Scientist: The target is a protein kinase domain-containing protein from Agaricomycetes: MTTGAWYICVERAPCVSLDKVVDDMTEEQLQHVAAQLKSILRQMHTVKPKTLGAHAFTSVGEFTDYFRRMLLYFSAEDWTEQLLSHFPRNAPIRFTHRDLIPRNIIVDGSTITAVVDWATGGFYPEYWEYCRMYNSDWLTPGWTCILQIIYLALGGTRR

The starting minibinder is: EFRFFDDDDDGLSLVIPLSPLFSDGDEILLLEIDIYFDGDDLFVRIRLVEVRPGNFEIVEEYFVRNRDEVERALSEIFKIIDN

Predicted complex (target, then binder):
């Protein structure tokens, strides 16, 4: 085989998790990852609960009541209600990964080849997925760029 | 019944968006409350996080163990937000 075939084989290096490469990506690569994640999130909207497990919420109200009980353990009622007022009152219940962060996103270059670790998935208000994607324990400069492309570029409308 | 909250492997994590997630601004403010136990002792980490394109900052961080300390931390955080 020619020298060109060897170069092609090198360019097919093994896939890696996004956390290992995201901060070295160009703006074009970050936009490409973001577009694919938008598509994945939209596809997840089509998943319907067939059998509700122990972690499936049927309404935003049920999720909010769960959150209220947790907050009341740590704060008085007026603080609890103030904090809860920041969540949207109306949101669809969506299939949610709950751990959609760079280490669970597998890429070849800037092409997403897999999303892994679905064991914590369940049905939650739509806003819960992106709230957890912004968890500060997992933020990096590149990941914040991806998240801002997905969520802030849309203004007051989520896709 | 708290069986439905599956974040127990690293403790409970509550993420509260303090600014509209869909605002025109480049900046998102988040309040993060992480709760874990050591025996009967409760530990709470509270973070005020500011996220911008390509950057983020943990503006405030508190480690608290009871309701009074939680409420004082929240009071200080909201003073910062109002200024």
């Amino acid at each position: 085989m020619t020298t060109g075939a060897w170069y092609i084989c090198v360019e097919r290096a093994p896939c890696v998790s996004l956390d290992k490469v995201v901060d070295d990506m160009t703006e074009e690569q970050l936009q490409h990852v973001a577009a694919q994640l938008k598509s994945i999130l939209r596809q997840m909207h089509t998943v319907k609960p067939k059998t509700l497990g122990a972690h499936a919420f049927t309404s935003v109200g049920e999720f909010t009541d769960y959150f209220r009980r947790m907050l009341l353990y740590f704060s008085a009622e007026d603080w609890t209600e103030q904090l809860l007022s920041h969540f949207p009152r109306n949101a669809p219940i969506r299939f949610t990964h709950r751990d959609l962060i760079p280490r669970n996103i597998i890429v070849d270059g800037s092409t997403i080849t897999a999303v892994v670790d679905w064991a914590t998935g369940g049905f939650y208000p739509e806003y819960w997925e992106y709230c957890r994607m912004y968890n500060s324990d997992w933020l990096t400069p590149g990941w914040t760029c991806i998240l801002q492309i997905i969520y802030l570029a849309l203004g007051g409308t989520r896709r | 019944e708290f069986r439905f909250f599956d974040d127990d492997d690293d403790g409970l994590s509550l993420v509260i968006p303090l600014s509209p997630l869909f605002s025109d601004g480049d900046e998102i403010l988040l309040l993060e409350i992480d709760i874990y136990f050591d025996g009967d002792d409760l530990f709470v980490r509270i973070r005020l996080v500011e996220v911008r394109p390509g950057n983020f900052e943990i503006v405030e961080e508190y480690f608290v163990r009871n309701r009074d300390e939680v409420e004082r931390a929240l009071s200080e955080i909201f003073k910062i937000i109002d200024n």

All structures and binding outcomes here are computed predictions, not measurements.

The first variant is I16->L/P17->L/F22->N/G54->N. Binder I16 and P17 share the target's F87, F22 lies against its Y130, and G54's backbone hydrogen-bonds to its T144. Does this damage the interface?

Colleague: Yes, predicted binding suffers badly. The pose shifts, L17 moves to the target's Y130, and N22 has no lasting partner. Proline's rigid ring may help set the strand, though these mutations can't be separated.

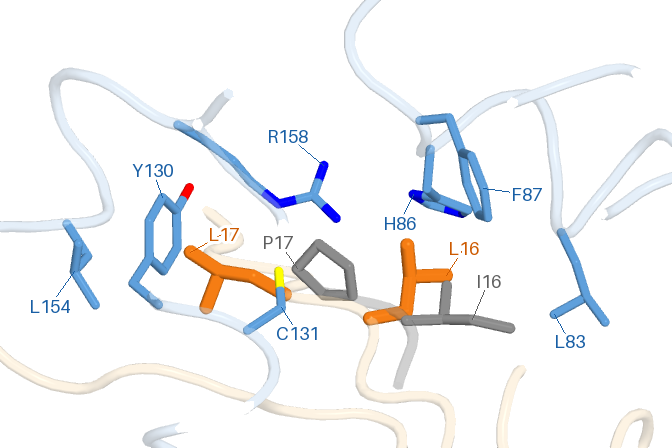
I16->L/P17->L near target H86, F87 and Y130, with old side chains gray, new ones orange and target residues blue. These views use one predicted model apiece and draw its polar contacts as dashes; the discussion ignores those that don't recur across predictions.

Scientist: Binder F4 touches target H55, L12 touches M70, and E27 and L31 contribute little contact. Is F4->L/L12->K/E27->D/L31->W an improvement?

Colleague: No, a predicted regression. None of the new residues holds the target steadily. Losing hydrophobic packing at binder positions 4 and 12 may contribute.

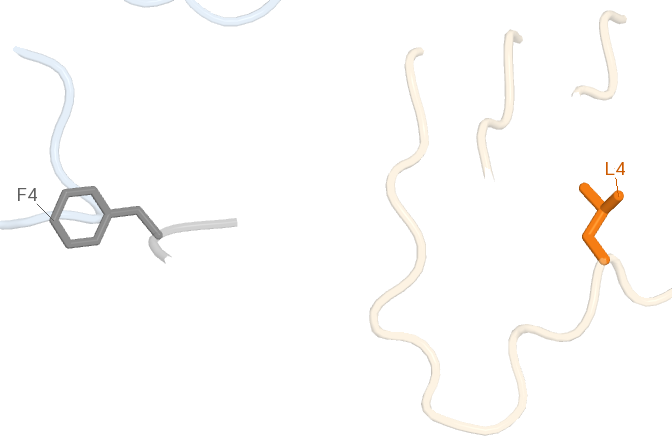
F4->L, with no target residue close enough to draw.

Scientist: Binder P17 meets target F87 and C131, L21 meets Y130, L42 meets F74, and G54 bonds to T144. Does P17->Y/L21->P/L42->P/G54->N retain less affinity than the baseline?

Colleague: Yes, far less is predicted, and no reliable pose emerges. Proline lacks a backbone NH, so placing it within a binder strand at position 42 could disrupt the sheet.

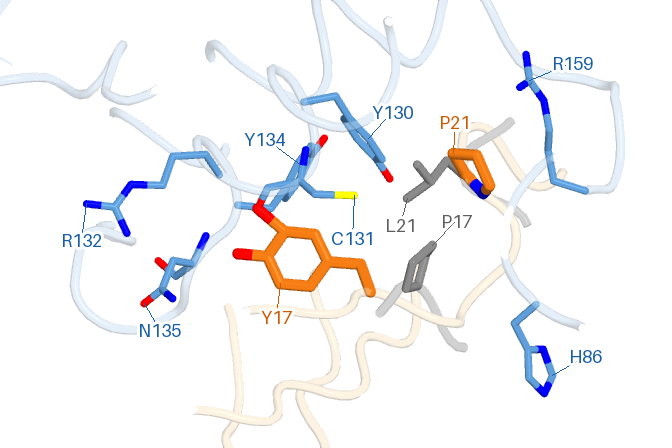
P17->Y/L21->P near target H86, Y130 and C131.

Scientist: Binder F4 contacts target H55, L30 contacts Y134, R67 bonds to L72's backbone, and F78 covers W79 and L83. Before I order F4->Y/L30->Y/R67->H/F78->I, does it hurt binding?

Colleague: Yes, severely, in the prediction. The pose shifts, and although Y30 gains a hydrogen bond to the target's Y134 backbone, Y4 and I78 lose contact and H67 touches only target A76. Shorter side chains may leave the binder's helix poorly anchored.

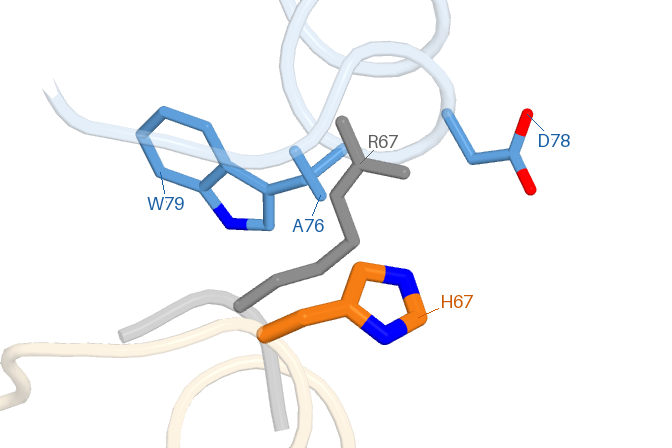
R67->H near target A76, D78 and W79.

Scientist: L74, on the binder's helix, rests against target W79. Would L74->F leave binding unaffected?

Colleague: Yes, essentially, as modelled. The ring keeps target W79 and also reaches L83, so this spot seems to accept either hydrophobic residue. The baseline keeps leucine.

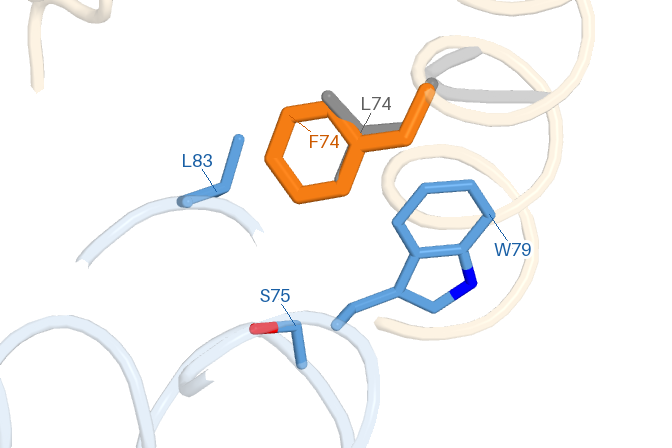
L74->F beside target S75, W79 and L83.

Scientist: Binder loop residue L21 leans on target Y130. Verdict on L21->I?

Colleague: Predicted neutral, and not kept. Isoleucine loses that contact, suggesting it matters little, or that a new backbone bond from binder R52 to target T144 compensates.

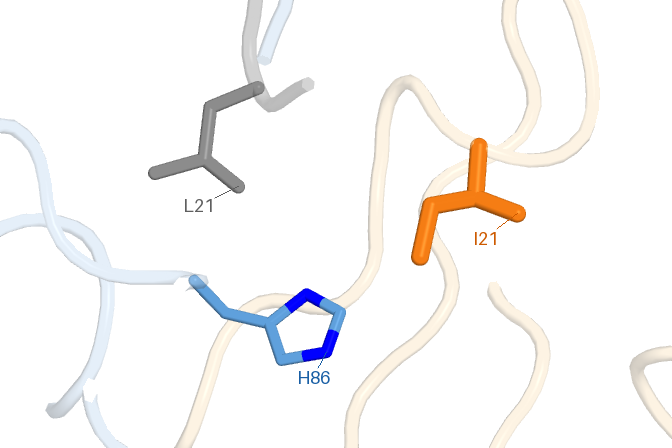
L21->I near target H86.

Scientist: Binder E27 sits in a loop without a regular target partner. Does E27->Q damage the interface?

Colleague: No, predicted binding holds, and the baseline stays. Glutamine finds no partner either, so the charge here probably matters little.

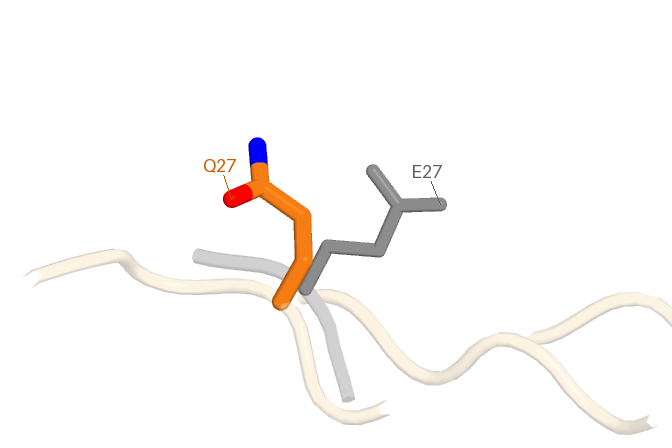
E27->Q, with no target residue within drawing range.

Scientist: Binder F22 contacts target Y130 and G156, G25 grazes L152, R47 forms a salt bridge with D137, and R67 bonds to L72's backbone. Does F22->T/G25->W/R47->Y/R67->H improve binding?

Colleague: No, the prediction worsens. W25 gains packing on target L152 and H67 bonds to Y73's backbone, but T22 disengages and Y47 cannot form the salt bridge. Binder E32 now sits near target D137, so repulsion between the acids may add to the loss.

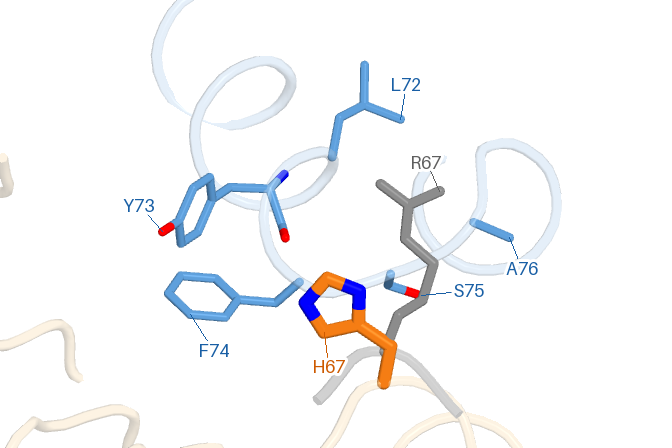
R67->H beside target L72, Y73 and F74.

Scientist: Binder I16 and P17 cover the target's F87 patch, I28 touches its Y134, and S75 brushes its W79. Does I16->V/P17->Q/I28->L/S75->Y retain less affinity?

Colleague: Yes, much less is expected, with no dependable pose to inspect. Polar glutamine may suit that hydrophobic patch poorly. Every variant so far replacing P17 fares very badly, though none changes it alone.

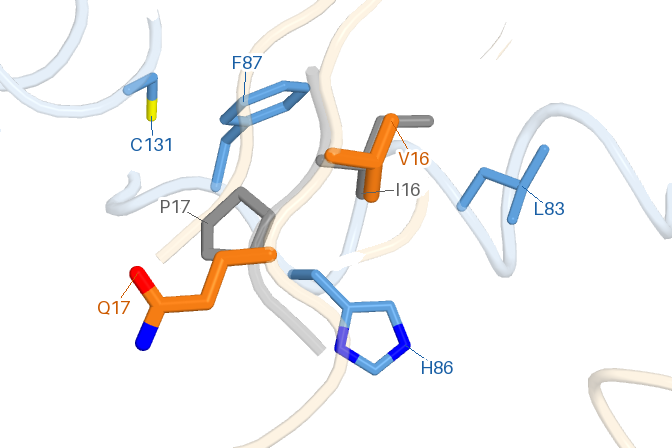
I16->V/P17->Q laid onto the baseline pose, near target L83, H86, F87 and C131.

Scientist: Binder S13 only skims target W128, R132 and N135. Before S13->R goes on the order sheet, does it hurt?

Colleague: No, it's predicted to be essentially neutral, so serine stays. The arginine bonds to target R132 and N135 and forms a salt bridge with D137, while binder E32 loses its packing on N135. The cost of shedding water and immobilizing a long side chain may cancel the gains.

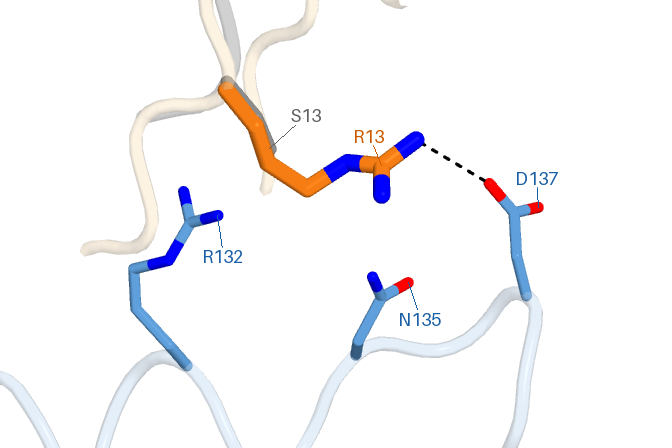
S13->R beside target R132, N135 and D137.

Scientist: V15, on the binder's first strand, sits against target C131. Is it true that V15->I leaves binding unaffected?

Colleague: No, predicted binding rises, and this becomes the baseline. Isoleucine keeps target C131 and extends to R132 and N135. Its extra carbon probably fills spare room while preserving the branched shape that suits a strand.

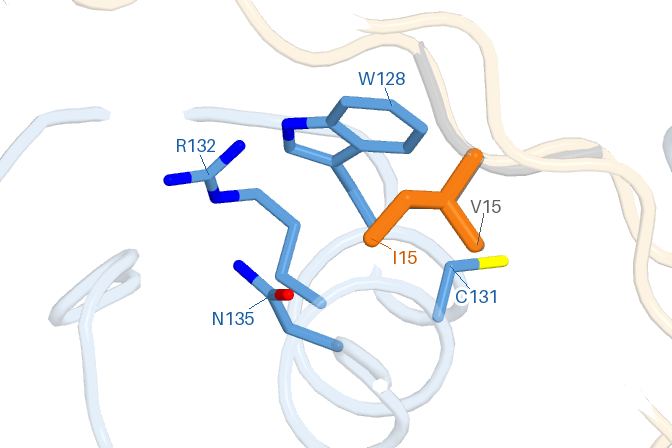
V15->I among target W128, C131, R132 and N135.

Scientist: Binder loop residue D10 makes no lasting target contact. Verdict on D10->N?

Colleague: Neutral in the prediction, so it isn't adopted. Asparagine also stays unengaged, and removing a charge away from the contacts apparently changes little.

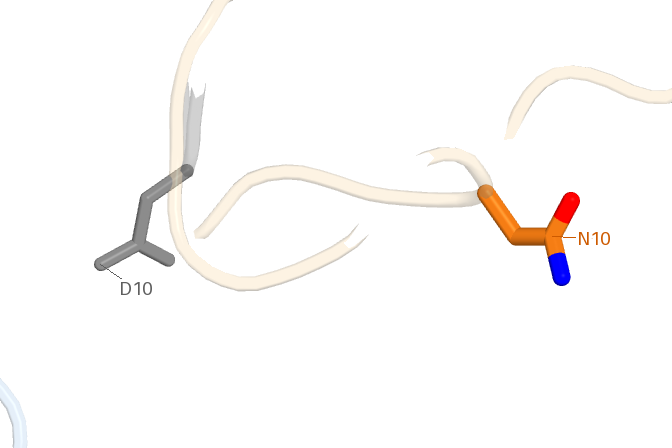
D10->N, with no target residue near enough to show.

Scientist: In this baseline, binder F5 and L12 lack steady contacts, E32 hydrogen-bonds to target S136, and V49 also touches S136. Does F5->L/L12->E/E32->Q/V49->I damage the interface?

Colleague: No, it likely benefits binding, and all four mutations carry forward. L5 settles against target F57, Y66 and Y124, with backbone bonds to H55 and Y66. E12 hydrogen-bonds to target Y66 while packing along F67 and M70. Q32 keeps target S136 and adds a bond to N135, and I49 still touches S136. Firmer anchoring around target Y66 and one less acid near D137 could both help, but neither is isolated.

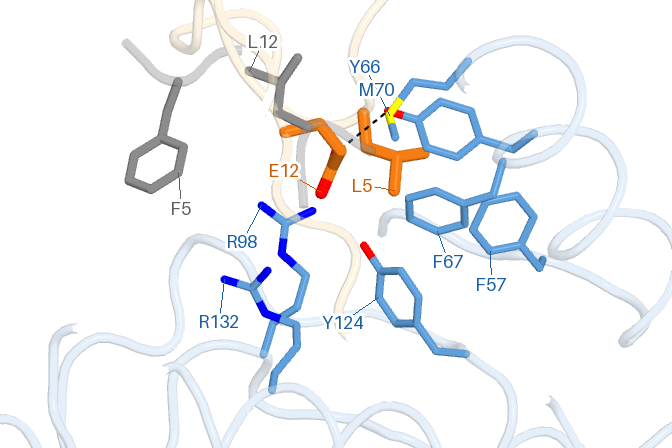
F5->L/L12->E near target F57, Y66, F67, M70 and Y124.

Scientist: Binder I49 now rests on target S136. Is I49->M an improvement?

Colleague: No, predicted binding is neither better nor worse, and isoleucine stays. Methionine makes the same contact, suggesting a loose requirement for shape.

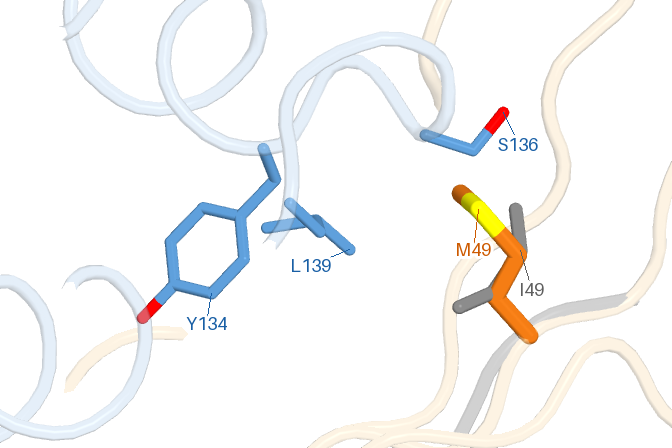
I49->M near target Y134, S136 and L139.

Scientist: Binder L14 nestles among target F67, M70, L71, F87 and W128. P20 grazes target Y151, I35 covers M70 and F74, and L74 meets W79. Does L14->I/P20->I/I35->T/L74->S retain less affinity?

Colleague: Yes, far less, by prediction. I14 keeps only target F67 and M70, I20 has no regular partner, T35 loses M70, and S74 hydrogen-bonds to W79. Isoleucine branches closer to the backbone than leucine and may not reach as deep into the pocket, while the polar replacements probably weaken the hydrophobic face.

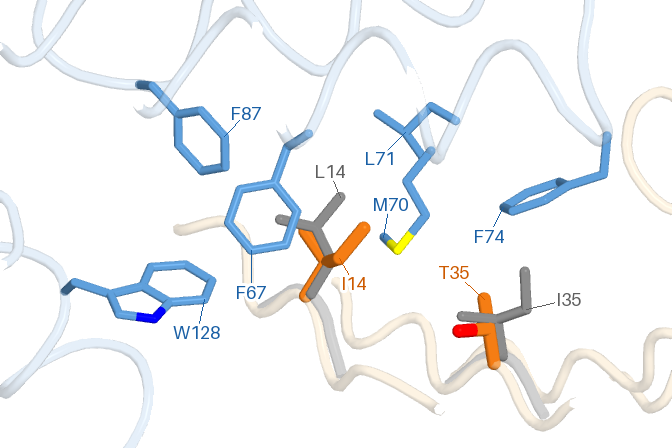
L14->I/I35->T among target F67, M70, L71, F74, F87 and W128.

Scientist: Binder R3 brushes target Y66, E12 bonds to it, L42 skims F74, and L74 meets W79. Before I order R3->N/E12->L/L42->E/L74->E, does it hurt?

Colleague: Yes, predicted binding suffers, so the baseline stands. N3 has no steady contact, L12 touches only target M70, and binder L5 loses F57 and Y66. E42 hydrogen-bonds to target Y73, and E74 to S75 and W79. Those bonds may not repay placing charges against aromatic rings and loosening the hold on Y66.

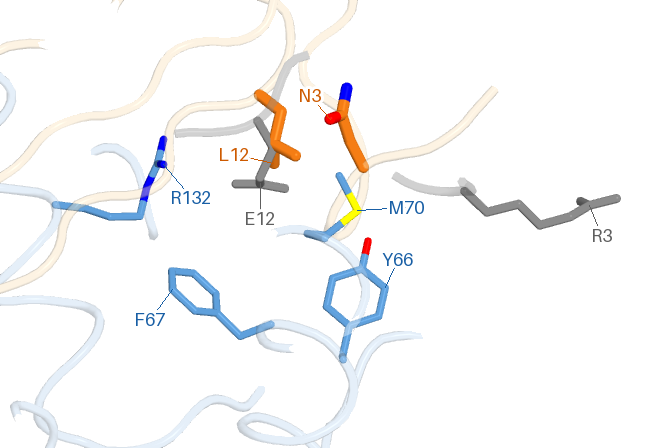
R3->N/E12->L near target Y66, F67, M70 and R132.

Scientist: Which design comes out best, and what does this target want?

Colleague: The best carries V15->I plus F5->L/L12->E/E32->Q/V49->I, and its predicted binding is far better than the starting design's, with a confidently modelled interface. Its sequence is: EFRFLDDDDDGESLIIPLSPLFSDGDEILLLQIDIYFDGDDLFVRIRLIEVRPGNFEIVEEYFVRNRDEVERALSEIFKIIDN

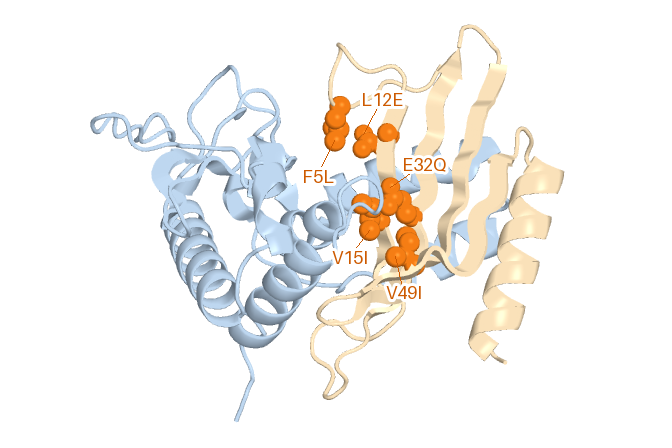
The final complex, with the target pale blue, the binder pale orange and mutated side chains as orange spheres.

Colleague: The predictions favor a closely fitted hydrophobic first strand: L14 in the target's F67, L71 and W128 pocket, I15 against C131, and I16 and P17 over F87. Only the gain from I15 is isolated to a single mutation. They also favor binder I35 on target F74, and L74 and F78 on W79, with phenylalanine tolerated at binder position 74.

Around that core, the favored design anchors binder L5 and E12 at target Y66, and R67 at the L72 backbone. The target's polar N135 to D137 loop takes neutral hydrogen bonds from binder Q32 and salt bridges from R45 and R47, while binder residues 52 to 55 offer backbone bonds to target T144.

From the combined mutations, the predictions tentatively argue against replacing binder P17, putting proline within its third strand, shortening R47 or R67, or making the hydrophobic face polar. Removing the charge at binder position 10 or 27 brings no predicted benefit, and extra contacts alone do not guarantee one.